Side-chain swaps in a nanobody against a Halobacteriales protein

The target is a succinylglutamate desuccinylase/aspartoacylase catalytic domain-containing protein from Halobacteriales: MRRRAFLTKVGALSIAGTSVSTVGGGRTEQSATEPAYTILSETEHATDVFVREGGSGPTALIVGGMHGDEKSGYRAATDIAEWRISGGTLVVLPKANQVAIRANSREGKNGDLNRQFPTGEQPETELAQAIWGVVSRHDPDVVLDLHRSIGIYGYHESSVGQVIWPTNAEGASEYAKRTAEYLNESVVPWSMPLHAFRRGGEITGSRPMLVHRVAGELNRAGYLFETTEFFIDSNTRVRWTKKAAEDLLSRHGIERSVER

The starting binder is a 123-residue nanobody: EVQLVESGGGLVKPGGSLRLSCAASGFSLSNLILAWFRQAPGKEREFVSAIFENGKPIYARSVKGRFTISRDNAKNSLYLQMNSLRAEDTAVYYCAAQEMLKKGNSRDSEQYWGQGTLVTVSS

Numbering is sequential along each chain and follows no antibody scheme. The site is mostly loops, including target residues I150 to H156, S191 to L194 and E229 to F231. The binder meets them with its CDRs and part of its framework. Nothing here is measured in a lab: the structures are computed, and each effect is judged from the predicted interface.

Candidate 1 is D108->S in CDR3. Binder D108 forms salt bridges with target K71 and R148 and lies near the like-charged E229. The prediction for D108->S is an improvement, and it becomes the current lead. The serine only grazes target D69, R148 and E229. Removing a negative charge from acidic surroundings may be worth more than the lost salt bridges.

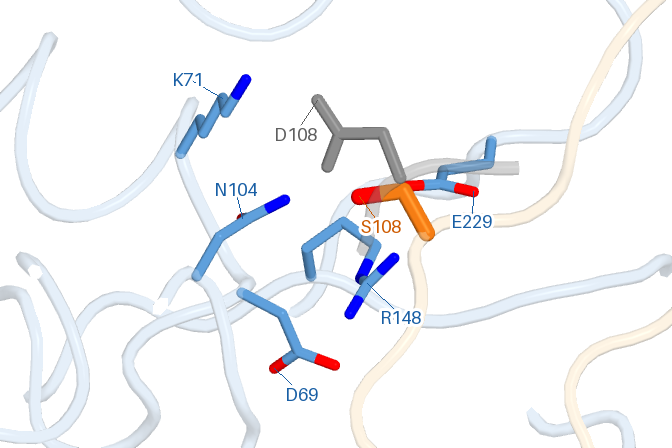
D108->S near target K71, R148 and E229, with the old side chain gray, the new one orange and target residues blue. Only one of the repeated predictions is pictured each time, with dashes for its possible hydrogen bonds; the text counts only contacts that most of the models share.

Candidate 2 combines A96->M, M100->L, S109->Y and Q111->Y in CDR3. Binder A96 and Q111 rest on target F231, binder M100 touches target I150 and H156, and binder S109 and Q111 hydrogen-bond to target E229. As a result of these swaps, predicted affinity decreases sharply, and they are dropped. The pose shifts, with binder Y109 against target I150, E229 and F230, and binder Y111 reaching target G11 and A12. The combined bulk may be too much for the original fit.

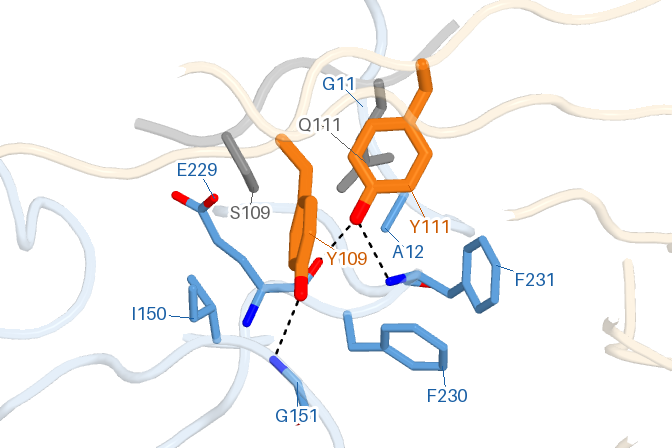
Q111->Y and S109->Y with target G11, A12, I150 and E229 to F231.

Candidate 3 is I33->A in CDR1, where the isoleucine lies against target F230 and F231. Against the target, this variant is predicted to perform on par with the current lead, so I33 stays. The alanine hardly reaches either ring and the pose moves, suggesting that these particular contacts are dispensable.

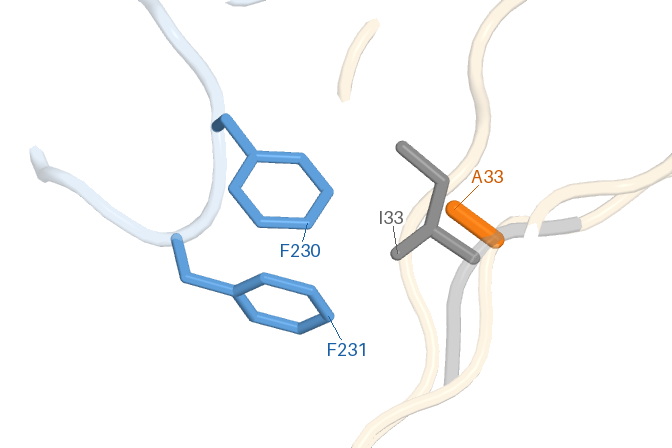
I33->A beside target F230 and F231.

Candidate 4 spans the CDRs with A35->I, I58->Y, A97->L and Q98->H. Binder A35 touches target F231, which binder A97 only skims, and binder I58 meets target Y155 and L194. Binder Q98 rests on target F230 and F231 and hydrogen-bonds to that loop's backbone. What the set does to modelled binding is strengthen it, making this the current lead. In a shifted pose, binder I35 and H98 each contact both phenylalanines, and binder R107 gains a backbone hydrogen bond to target R148. Fuller packing around the rings may help, though no swap is isolated.

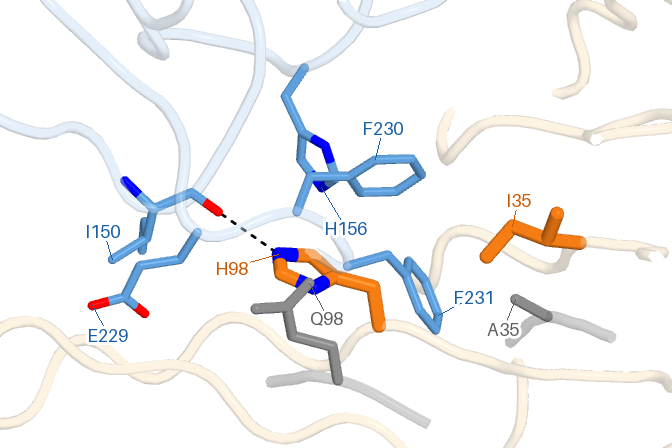
Q98->H and A35->I with target I150, H156 and E229 to F231.

Candidate 5 is the CDR3 reversion L97->A. The leucine only skims target F231. Adding this swap is expected to make binding tighter, and it is carried forward. The alanine is just as marginal a partner for F231, so the contacts do not explain the gain.

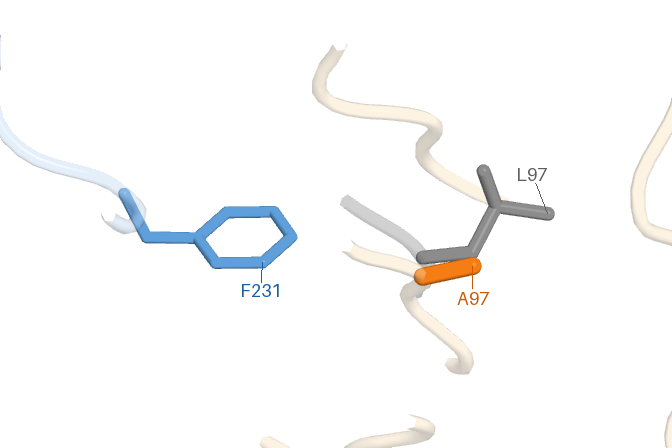
L97->A near target F231.

Candidate 6 is H98->L in CDR3. In the current lead, the histidine sits against target F230 and F231 and hydrogen-bonds to the backbone of target G151. In predicted binding, H98->L makes the binder far inferior to the current lead. Leucine keeps the ring contacts, but its side chain cannot hydrogen-bond, and binder R107 and S109 lose backbone bonds to target R148 and E229. The histidine probably helps position the loop.

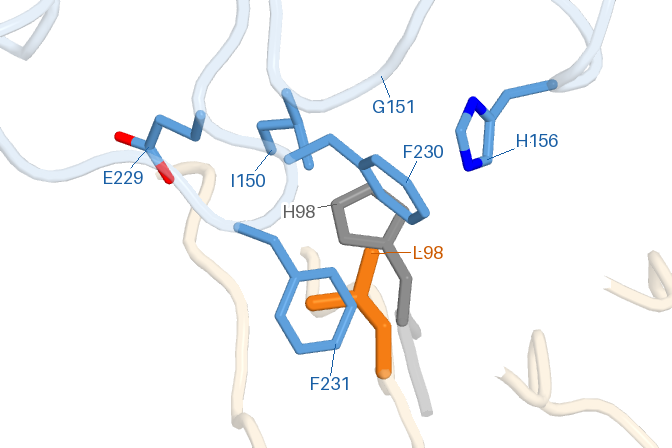
H98->L with target G151, E229, F230 and F231.

Candidate 7 joins A50->S and F52->L in CDR2 with S106->G in CDR3. Binder F52 leans on target I152 and Y155, while binder A50 and S106 brush target L194 and R106, respectively. The computed verdict is a large setback, and nothing is kept. Binder L52 scarcely reaches target Y155, and binder Y58 comes off target L194. Thinner CDR2 packing or a floppier CDR3 could be responsible.

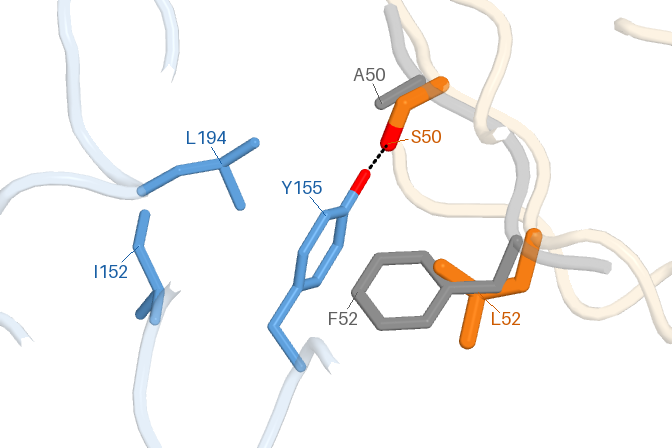
F52->L and A50->S with target I152, Y155 and L194.

Candidate 8 carries F52->V, M100->L and Q111->N. Binder F52 touches target I152 and Y155, binder M100 touches target I150 and S159, and binder Q111 hydrogen-bonds to the target E229 backbone. With these swaps, predicted affinity increases, and all three enter the current lead. The shorter N111 bonds to the backbones of both target E229 and F231, and binder L100 stays on target I150. Binder I33 and E53 join V52 around target Y155, with E53 adding a hydrogen bond. Either the new backbone bond or the grip on Y155 could account for the gain.

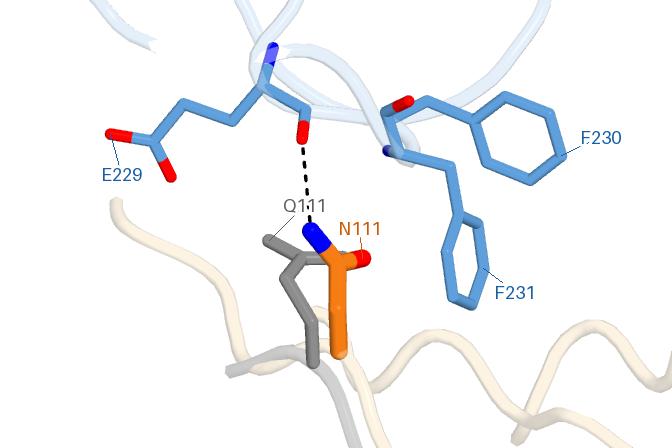
Q111->N beside target E229, F230 and F231.

Candidate 9 makes I35->A, V52->F, E53->P and H98->L. Binder I35 and H98 cover target F230 and F231, while binder V52 and E53 hold target Y155. This variant is predicted to perform far worse than the current lead. The pose moves, binder A35 misses target F230, and the hydrogen bonds to target G151 and Y155 disappear, as does the backbone pairing of binder F47 with target S191. H98->L, damaging alone, probably contributes.

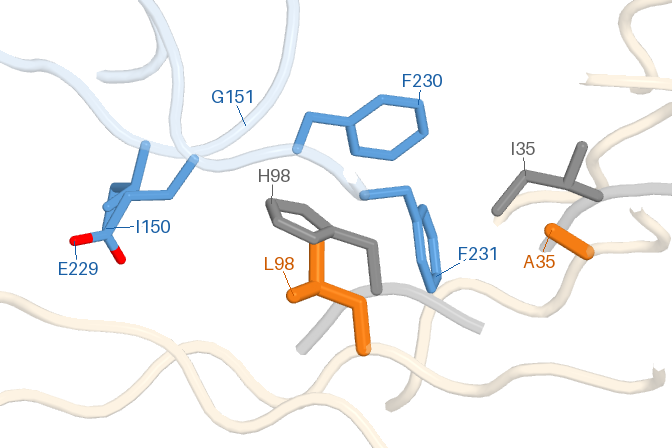
H98->L and I35->A with target G151, F230 and F231.

Candidate 10 groups I35->A, V52->F and E110->V. Binder I35 contacts target F230 and F231, binder V52 contacts target Y155, and binder E110 in CDR3 has no lasting partner. What these swaps do to modelled binding is weaken it greatly, so they are discarded. Binder F52 takes up target I152 as binder Y58 loses it, and binder A35 again misses target F230. A gap beside that ring is one plausible cause, even with H98 intact.

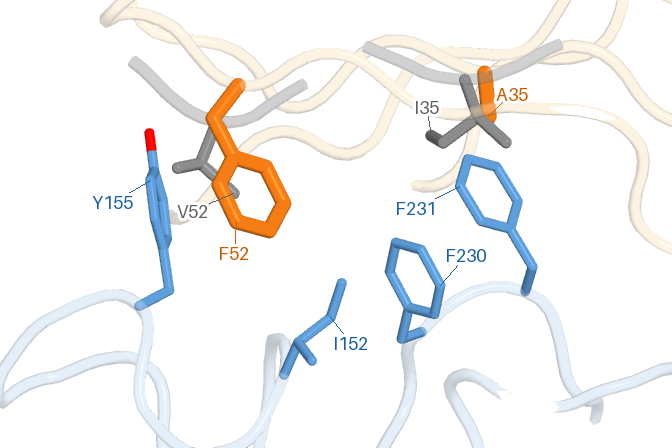
V52->F and I35->A with target I152, Y155, F230 and F231.

Candidate 11 consists of I35->L, N54->Q and A97->Y. Binder I35 sits on the target phenylalanines, while binder N54 and A97 graze target Y155 and F231, respectively. Adding these swaps is expected to make binding much weaker, and the current lead stands. Binder L35 still meets both rings, but the pose shifts and binder E53 lets go of target Y155. Bulk at binder position 97 may be unwelcome, as candidate 5 also suggests.

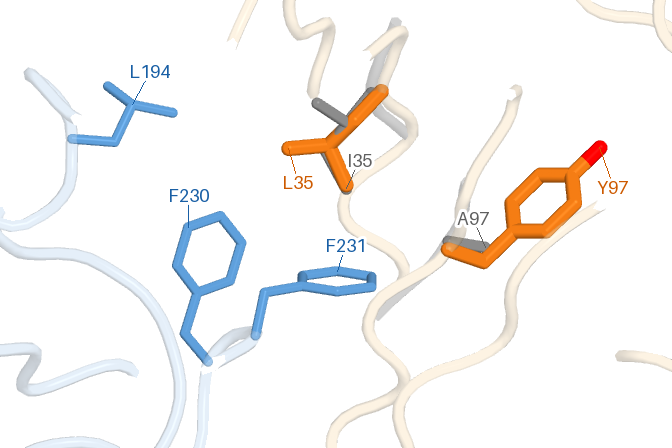
I35->L and A97->Y with target L194, F230 and F231.

Candidate 12 brings Y58->M, H98->A and N111->W. Binder Y58 in CDR2 lies on target I152 and L194, and binder H98 and N111 hydrogen-bond to the target backbone. In computed binding, the set leaves the binder far inferior to the current lead. No reliable pose emerges, so new contacts cannot be read. Replacing both polar anchors together is a possible reason.

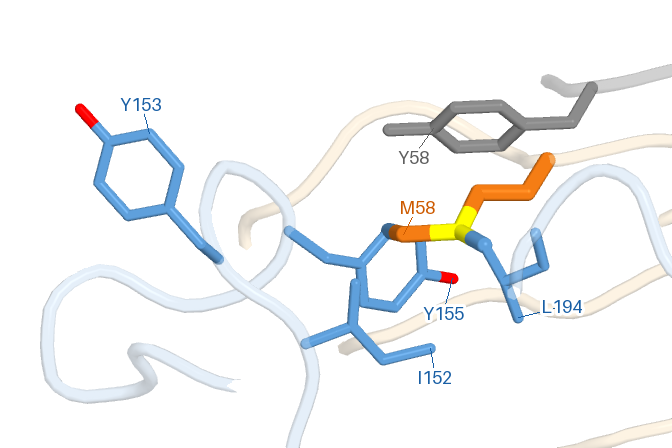
Y58->M with target I152, Y153, Y155 and L194.

Candidate 13 has I35->A, V52->F, P57->T and H98->L. Binder I35 and H98 touch target F230 and F231, binder V52 touches target Y155, and binder P57 in CDR2 makes no consistent contact. The predicted result is a major setback, and the set is dropped. In an altered pose, binder N111 loses its bond to the target F231 backbone and binder S109 leaves target I150. The swaps shared with candidate 9 are the likelier cause.

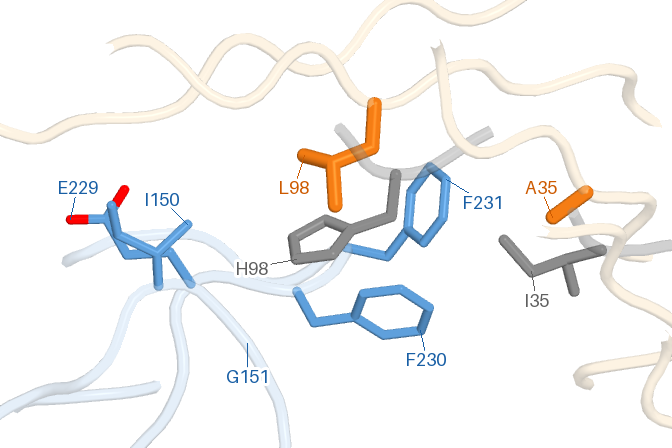
H98->L and I35->A near target I150, G151 and E229 to F231.

Candidate 14 applies I33->L, I35->V and H98->E. Binder I33 now rests on target Y155, with binder I35 and H98 on the phenylalanines. As a result, computed affinity falls steeply, and the current lead is unchanged. All three new side chains touch target F230, but none packs against F231, and the bond to target G151 is gone. A looser hold on both places may explain the drop.

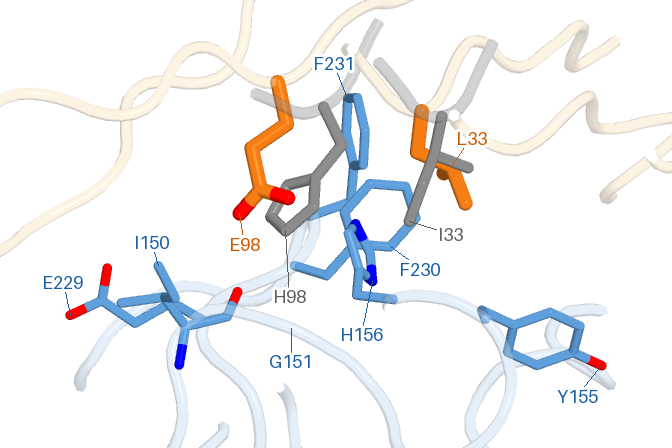
H98->E and I33->L with target G151, Y155, H156, F230 and F231.

Candidate 15 is the reversion H98->Q, replacing the histidine that links target G151, F230 and F231. The variant is predicted to perform far worse than the current lead. Glutamine keeps the ring contacts but hydrogen-bonds to target H156 and the I150 backbone instead, and binder N105 loses target E107. Polarity alone seems insufficient, and the histidine's shape and bond direction probably matter.

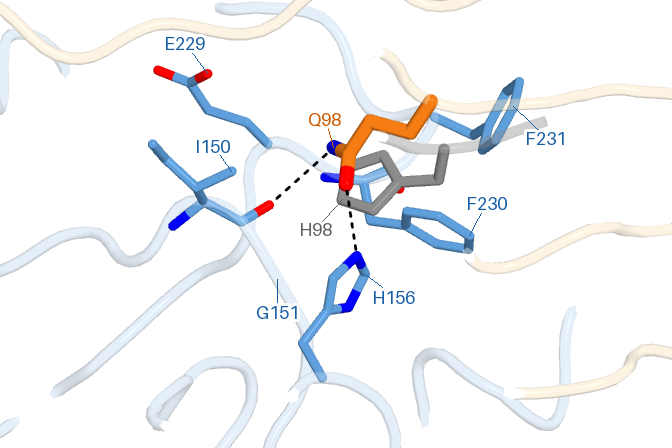
H98->Q with target I150, G151, H156, F230 and F231.

Candidate 16 is R107->K in CDR3. The arginine makes a backbone hydrogen bond to target R148 and sits near the like-charged target R106. What R107->K does to predicted binding is leave it about as is, so R107 stays. Lysine keeps the bond and avoids the close charge pairing, which suggests that this repulsion costs little.

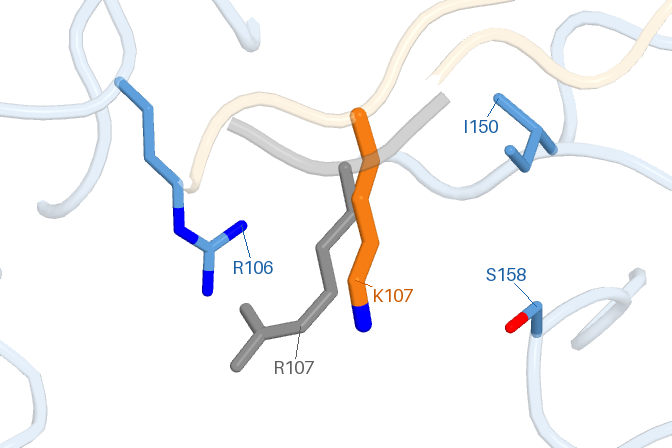
R107->K near target R106, I150 and S158.

The best design is candidate 8, predicted to bind far better than the start through a confidently modelled interface. It carries A35->I, F52->V, I58->Y, Q98->H, M100->L, D108->S and Q111->N: EVQLVESGGGLVKPGGSLRLSCAASGFSLSNLILIWFRQAPGKEREFVSAIVENGKPYYARSVKGRFTISRDNAKNSLYLQMNSLRAEDTAVYYCAAHELLKKGNSRSSENYWGQGTLVTVSS

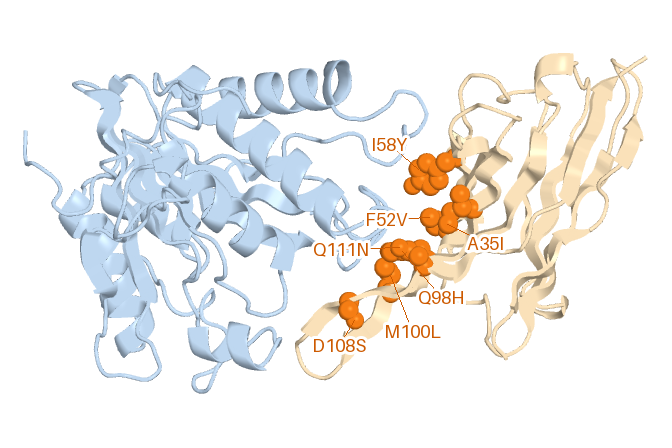
The whole final complex, with the target pale blue, the binder pale orange and side chains that differ from the start as orange spheres.

The predictions favor a binder that surrounds target F230 and F231 with nonpolar surface while hydrogen-bonding to nearby backbone. Binder I35, F37, A96, H98 and W113 supply the packing. Histidine at 98 has the clearest support, since leucine or glutamine alone is modelled as far worse. Single swaps also favor serine over aspartate at binder position 108 and alanine over leucine at 97.

Less certainly, because the evidence comes from grouped swaps, the predictions favor isoleucine at binder position 35, compact polar S109 and N111 along target E229, and binder V52 and E53 around target Y155. Binder Y58 and F47 add aromatic cover for target L194, and binder L100 meets target I150. The predictions argue against replacing H98, shrinking I35, or putting large aromatics at binder positions 97, 109 and 111.